Mutations at the interface of a nanobody and an SCP2 domain-containing protein

The target was an SCP2 domain-containing protein from Rhodobacterales.

Target sequence: MSTTLQDIADRVAPVLATSTNEKSLKIDCGADGIMVLDRQEVAMEDRPAECTIKISLENLKKLLKGQLNPMTGVMMGKMKVSGNPSAAMELAKFLK

Starting nanobody, numbered sequentially along the chain: EVQLVESGGGLVQAGGSLRLFCAASGFTVSDDAMSWLRQAPGKRREWVALINPRGRIDYADSVKDRFTISRDNAKNTVSLQMNSLKPEDTAIYFCARLARKKSSGGDYLKIYWGQGTQVTVSS

Predicted structure:
């Protein structure tokens, strides 16, 4: 059974809800959907965020498993990071 | 009104087993993702297990192969079978419903929590 973006959102949402996070991160998987972590909320829609990661769902899954190095992923065009990357670094702990 | 009521917690010796139950009302447990989380004293609430409407099940690495989440649609309950318990499993265990909601800003996930049930594992 393949992992969907909703499956990832479902795992992260209850942990984020109890956090003190004040940052926002958009993960844009194109046709597979968009997920935004915004403070204590997970939204499944396109809305503004301090940082945007554009990445395929398959590469996102590899990234979360430690099978894709973020720096190599950017250099090879497997992911694109825009905005404030400190938001991505702070929110990465909720995605693992 | 949505309610989640956890039960089955208690004191058990290391190596023992407990089964937790989450009784749900005001919604159907098979329609939403349902999750167990736990919170040890002085720590953040951490994810333990999840079951979704498609039947996908996931576990945190720390409990994989020891804990089993299941859903009983006839009773509208979610359960967590916890085997080979360790002192580090000591925590308040919470059942959570992950409901998809709409707002003016679009769809988001709203989390409904039970009040929790205490599990204490002595050495």
């Amino acid at each position: 059974m393949s992992t969907t973006l909703q499956d990832i959102a479902d795992r992260v949402a209850p942990v984020l809800a109890t956090s003190t996070n004040e940052k926002s991160l958009k993960i844009d998987c194109g046709a597979d959907g968009i997920m935004v972590l915004d403070r204590q909320e997970v939204a499944m829609e396109d809305r503004p965020a301090e940082c945007t990661i554009k990445i395929s769902l398959e590469n996102l899954k590899k990234l979360l498993k430690g099978q894709l190095n973020p720096m190599t992923g950017v250099m090879m065009g497997k992911m694109k990071v825009s905005g404030n990357p400190s938001a991505a670094m702070e929110l990465a702990k909720f995605l693992k | 009104e949505v309610q989640l009521v956890e039960s089955g917690g208690g004191l058990v010796q290391a190596g023992g087993s407990l089964r937790l139950f989450c009784a749900a009302s005001g919604f159907t447990v098979s329609d939403d993702a349902m999750s167990w989380l736990r919170q040890a004293p002085g720590k953040r609430r951490e994810w333990v297990a999840l079951i979704n409407p498609r039947g996908r099940i996931d576990y945190a690495d720390s409990v994989k192969d020891r804990f089993t989440i299941s859903r009983d649609n006839a009773k509208n309950t979610v359960s967590l079978q916890m085997n080979s318990l360790k002192p580090e499993d000591t925590a308040i265990y919470f059942c959570a419903r992950l409901a998809r909601k709409k707002s003016s800003g679009g769809d988001y996930l709203k989390i409904y929590w039970g009040q929790g049930t205490q599990v204490t594992v002595s050495s």

All structures and changes in binding described here were computed, not measured.

The first design carried G105→Y in the binder's CDR3, and predicted binding was essentially unchanged from the starting nanobody, which remained the incumbent. Glycine had only grazed target E45 and R47, and tyrosine merely brushed E45, so the added ring found little to engage.

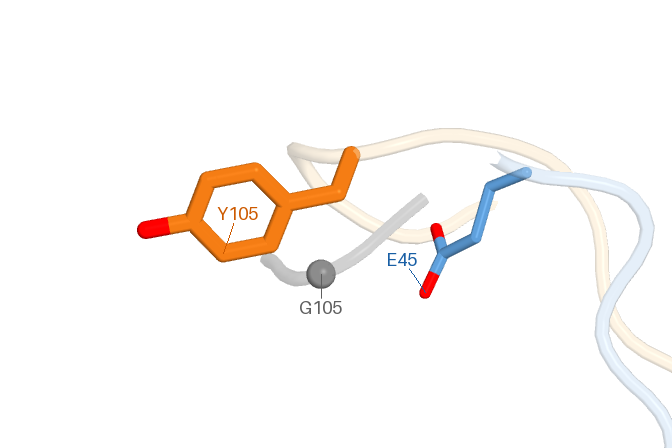
G105→Y near target E45, with the old binder overlaid on the new pose, the old residue in gray, the new one in orange and the target in blue. Only one of the repeated predictions is pictured each time, with dashes for its possible hydrogen bonds; the discussion ignores those that don't recur across predictions.

R54→G, in CDR2, was disfavored by the calculation. The arginine had rested against target M1 and formed a salt bridge with D7, whereas glycine made no lasting contact. Losing both packing and charge pairing probably accounted for the cost.

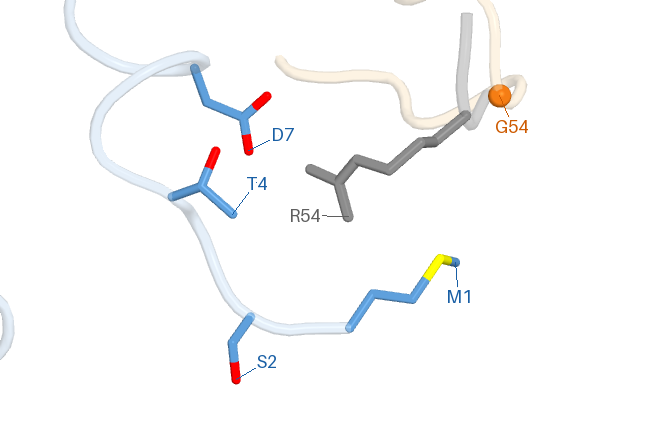
R54→G beside target M1, S2, T4 and D7.

Combining a CDR2 and a CDR3 mutation as R54→V/L98→W made predicted binding much weaker. Binder R54 had engaged target M1 and D7, and L98 had lain against target D10 and P14. The mutant could not be placed reliably, so its contacts offered no explanation, although lost charge and crowding by tryptophan were both plausible.

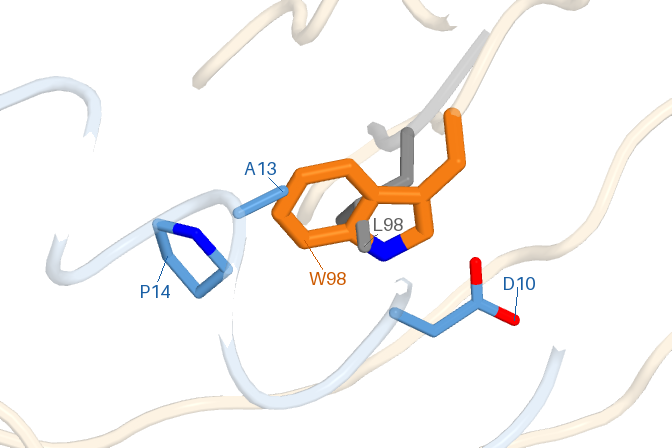
L98→W with target D10, A13 and P14.

With R100→H in CDR3, predicted binding stayed about level. Histidine kept a hydrogen bond to target Q6, packed against it and added a bond to D10, while binder L109 gained contact with target D10 and M44. These additions brought no evident advantage, and arginine was retained.

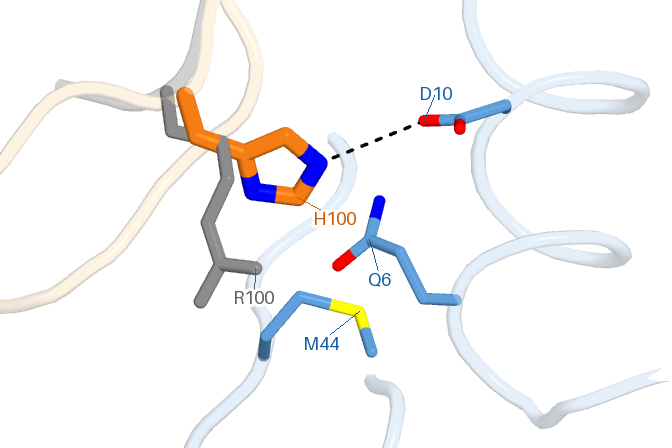
R100→H with target Q6, D10 and M44.

L50→I/L109→F was strongly disfavored by the calculation. In CDR2, isoleucine met target D10 as leucine had. In CDR3, phenylalanine still covered target A9, A13 and V42 and also reached D10, but the backbone hydrogen bond to V42 disappeared. Binder D107 also lost its backbone bond to target M44, and binder A33 and Y108 lost their packing. The larger ring may have pushed the loop off the target strand, though neither mutation was tested alone.

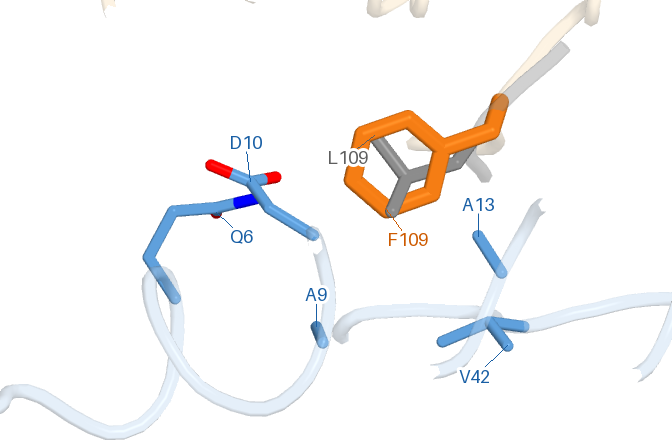
L109→F among target A9, D10, A13 and V42.

Predicted binding was also much weaker for the CDR3 pair Y108→F/I111→S. Tyrosine had packed against target E41, which phenylalanine only skimmed. Serine kept isoleucine's contact with target P14 but not with A13, and binder L98 and W113 left P14 while gaining A13 and A17, respectively. Either the missing tyrosine hydroxyl or a small polar residue on this nonpolar helix face could have been responsible.

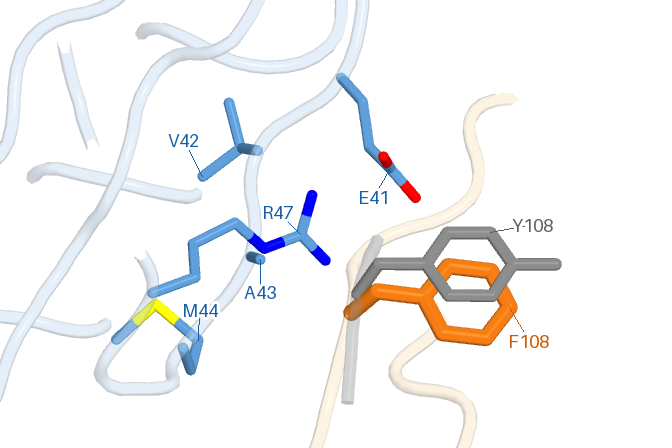
Y108→F beside target E41, V42, A43, M44 and R47.

The calculation strongly disfavored N52→Y/Y108→F. In CDR2, asparagine's hydrogen bond to target D7 gave way to tyrosine packing against D10, and F108 again made only glancing contact with target E41. Despite some new contacts elsewhere, binder R54 lost its salt bridge to D7, and binder R56 lost its hydrogen bond to T3 and approached the like-charged target R11. Disruption of this polar network was a likely contributor, but could not be separated from the effect of F108.

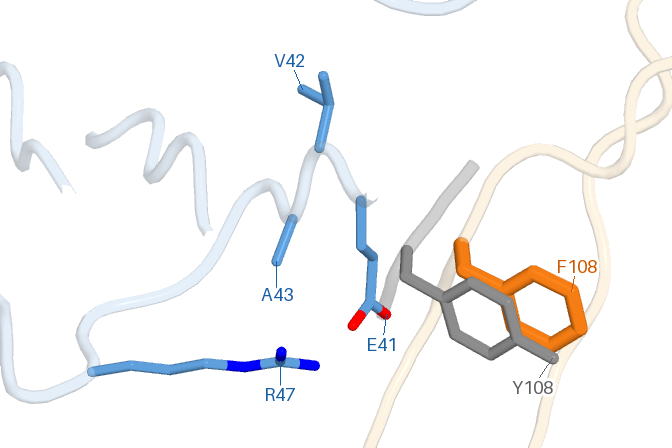
Y108→F with target E41, V42, A43 and R47.

D107→G/I111→V, both in CDR3, was favored by the calculation and became the incumbent. Glycine preserved the backbone pairing with target M44 and added a backbone hydrogen bond to E45, which also gained a bond from binder S103. Valine kept contact with target A13 and P14 and extended it to A17. Removing a negative charge near E45 may have let the loop settle, or valine may have fitted the helix better; their shares were not resolved.

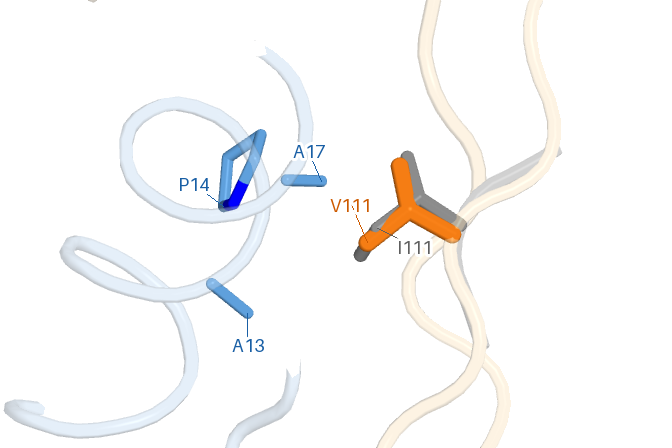
I111→V against target A13, P14 and A17.

On this new background, L109→T gave weaker predicted binding. Threonine retained the backbone bond to target V42 and the contact with A13, but lost leucine's packing against A9 and V42. This suggested that the nonpolar side chain mattered in its own right, bridging the target's helix and strand.

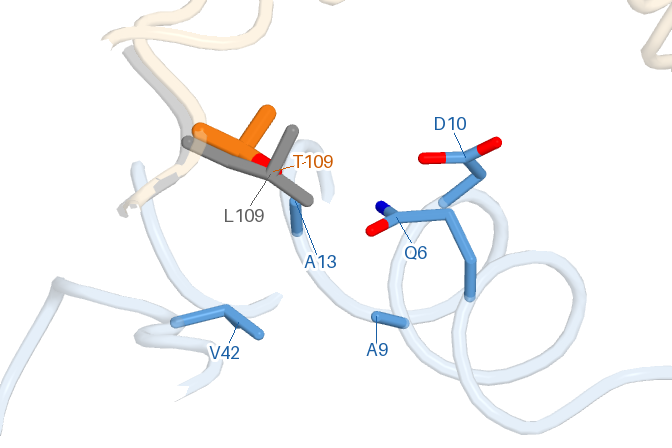
L109→T among target A9, A13 and V42.

R100→N/V111→K left predicted binding far weaker than the incumbent's. Binder R100 had leaned on target Q6, and V111 on target A13, P14 and A17. No dependable bound arrangement emerged for the mutant. A charged lysine would be expected to suit that nonpolar patch poorly, but there were no contacts to confirm this.

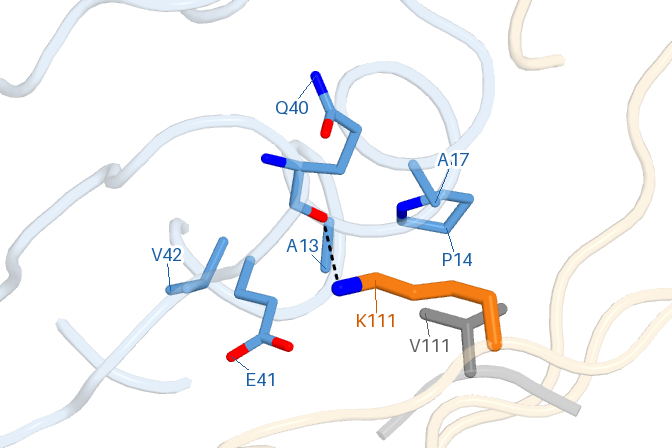
V111→K with target A13, P14, A17 and Q40 to V42.

G105→N was neither favored nor disfavored by the calculation. Like glycine, asparagine stayed at the fringe of target E45, and its amide formed no hydrogen bond to the target.

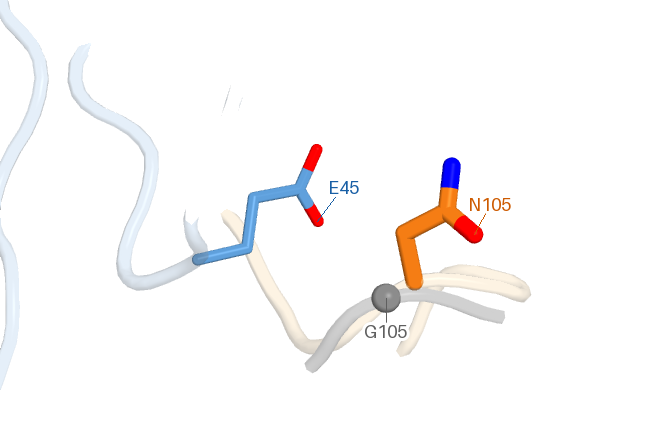
G105→N near target E45.

L98→I/G106→S made no appreciable difference to predicted binding and was not kept. Isoleucine maintained contact with target P14 and added D10. Serine gave up glycine's backbone hydrogen bond to target E45, and the bond from binder S103 went too. Either gains and losses offset each other, or these E45 bonds contributed little.

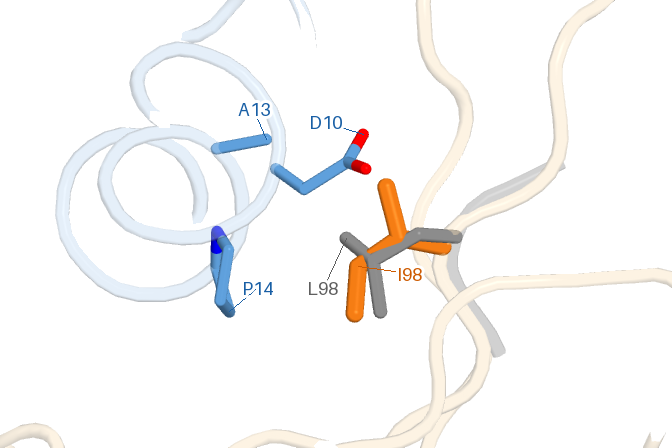
L98→I with target D10, A13 and P14.

The design with R54→H/L109→R was heavily disfavored by the calculation. Histidine lay against target M1, as arginine did in the incumbent. Binder R109 kept the V42 backbone bond and A13 contact, and gained a hydrogen bond to target Q6 and a salt bridge to D10; binder D58 also paired with target R11. Packing against A9 and V42 was lost, however, as with threonine. The new polar contacts may have been a poor substitute, although a cost from H54 was not excluded.

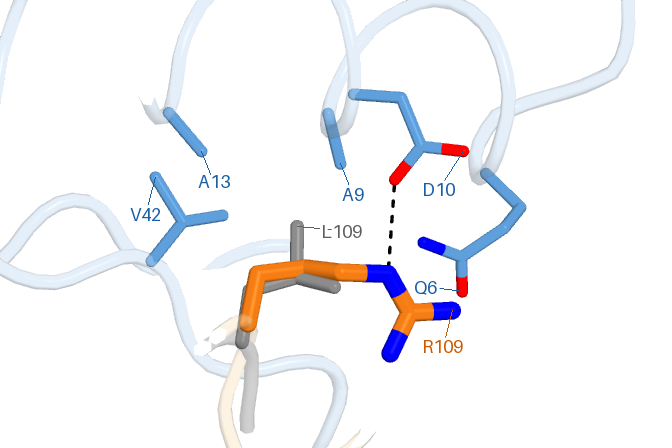
L109→R among target Q6, A9, D10, A13 and V42.

Replacing both CDR2 arginines through R54→Y/R56→L weakened predicted binding. Tyrosine did not hold the contact with target M1. Binder R56 had packed against M1 and T3, hydrogen-bonded to T3 and formed a salt bridge with D7, whereas leucine simply rested on D7. This acidic site appeared to prefer long, positively charged partners.

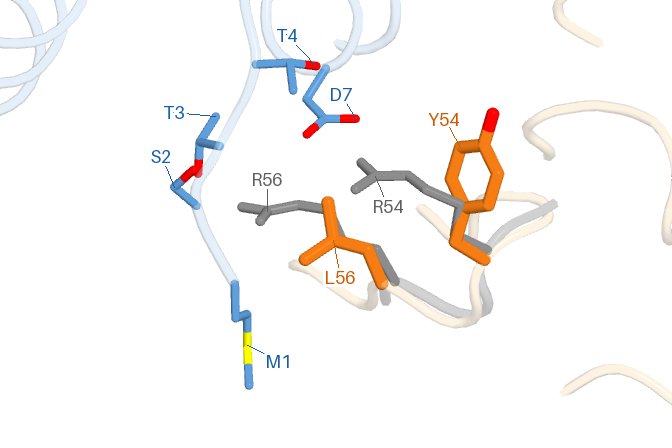
R54→Y/R56→L beside target M1, T3 and D7.

For G105→S/G106→L, predicted binding was much weaker. Both new residues only brushed target E45 and R47. The E45 hydrogen bonds from binder residues 103 and 106 vanished, as did the backbone pairing of binder G107 with target M44. Since position 105 had tolerated other side chains, distortion of the loop by leucine was the likelier cause.

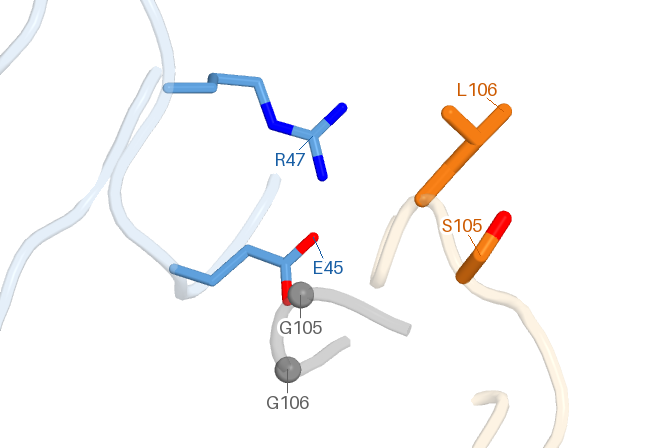
G105→S/G106→L near target E45 and R47, with the old binder overlaid on the new pose.

G105→Y, now in the G107/V111 background, left predicted binding about the same. Tyrosine remained peripheral to target E45. Binder G106 lost its hydrogen bond to E45 without evident penalty, suggesting that this bond alone was dispensable.

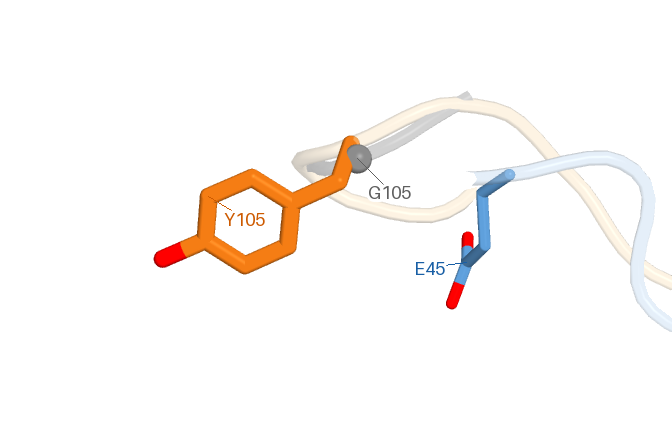
G105→Y beside target E45.

The calculation was similarly indifferent to G105→H. Histidine, like glycine, scarcely reached target E45, and the incumbent stood.

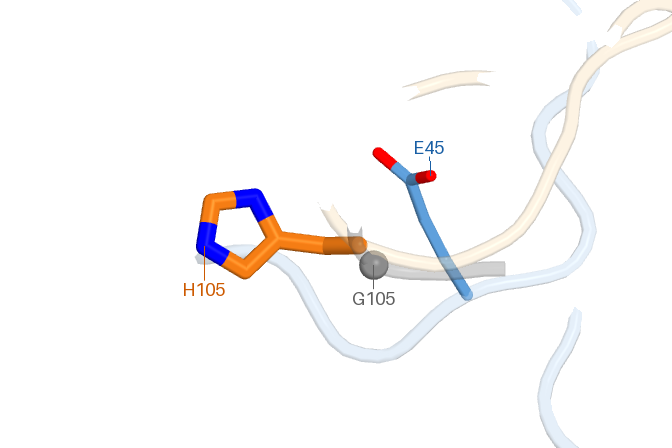
G105→H near target E45.

L98→V gave stronger predicted binding and was carried forward. Both leucine and valine packed against target P14, so the contacts did not explain the gain. A shorter nonpolar side chain may have been easier to accommodate against the helix.

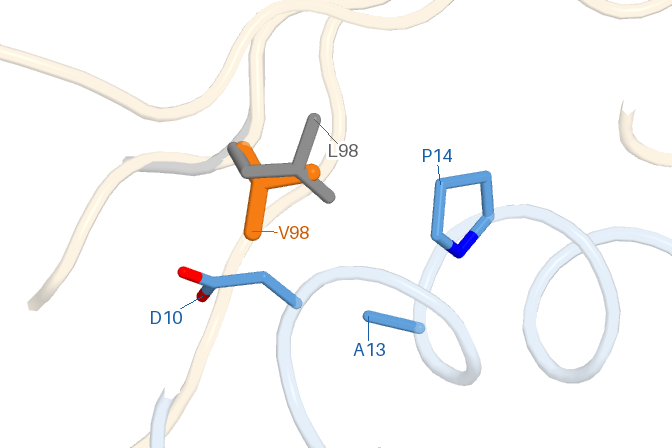
L98→V with target D10, A13 and P14.

Against that incumbent, R54→G/G106→S was disfavored by the calculation. Glycine removed the packing against target M1 and the salt bridge to D7, while binder residues 103 and 106 lost their bonds to target E45 and V111 withdrew from target A17. New contacts from binder A96 to target P14 and binder Y108 to target R47 did not compensate. The earlier result for R54→G alone pointed to the missing arginine as the probable cause.

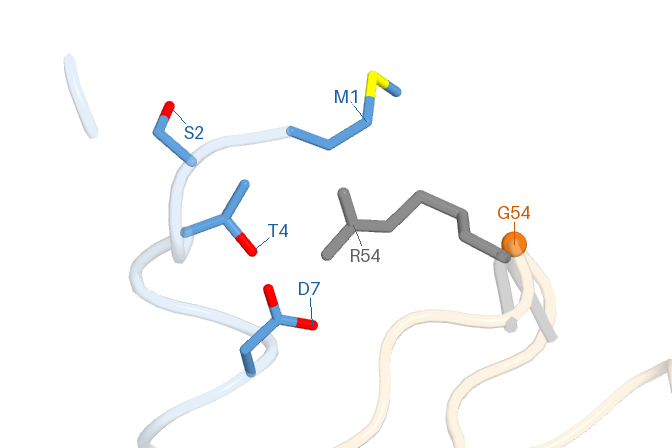
R54→G with target M1, S2, T4 and D7.

The best design overall carried L98→V/D107→G/I111→V. Its predicted binding was much stronger than that of the starting nanobody, and its interface was modelled with confidence.

Final sequence: EVQLVESGGGLVQAGGSLRLFCAASGFTVSDDAMSWLRQAPGKRREWVALINPRGRIDYADSVKDRFTISRDNAKNTVSLQMNSLKPEDTAIYFCARVARKKSSGGGYLKVYWGQGTQVTVSS

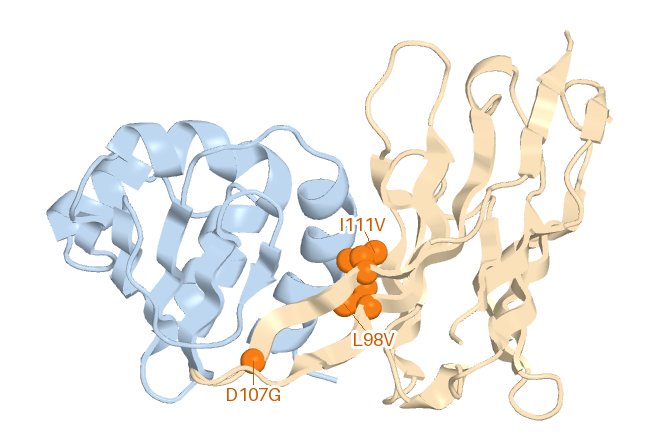
The final complex, with the target in pale blue, the binder in pale orange and L98→V/D107→G/I111→V as orange spheres.

Taken together, the predictions favored compact nonpolar side chains against the target helix at A13, P14 and A17, with valine at binder positions 98 and 111 and with framework L37 and W113, which were never varied, also covering P14. They favored leucine at 109 to span target A9, A13 and V42, and a CDR3 backbone able to pair with V42 and M44, with glycine at 107 and tyrosine at 108 in the best design. In CDR2, they favored N52, R54 and R56 as hydrogen-bonding or positively charged partners for target D7 and the nearby chain start. Position 105 accepted varied side chains without benefit.

The calculations argued against threonine at 109 and glycine at 54. On the less certain evidence of paired mutations, they also argued against bulky residues at 52, 98 or 106, phenylalanine at 108, an aromatic or charged residue at 109, a polar or charged one at 111, and loss of the charge at 56.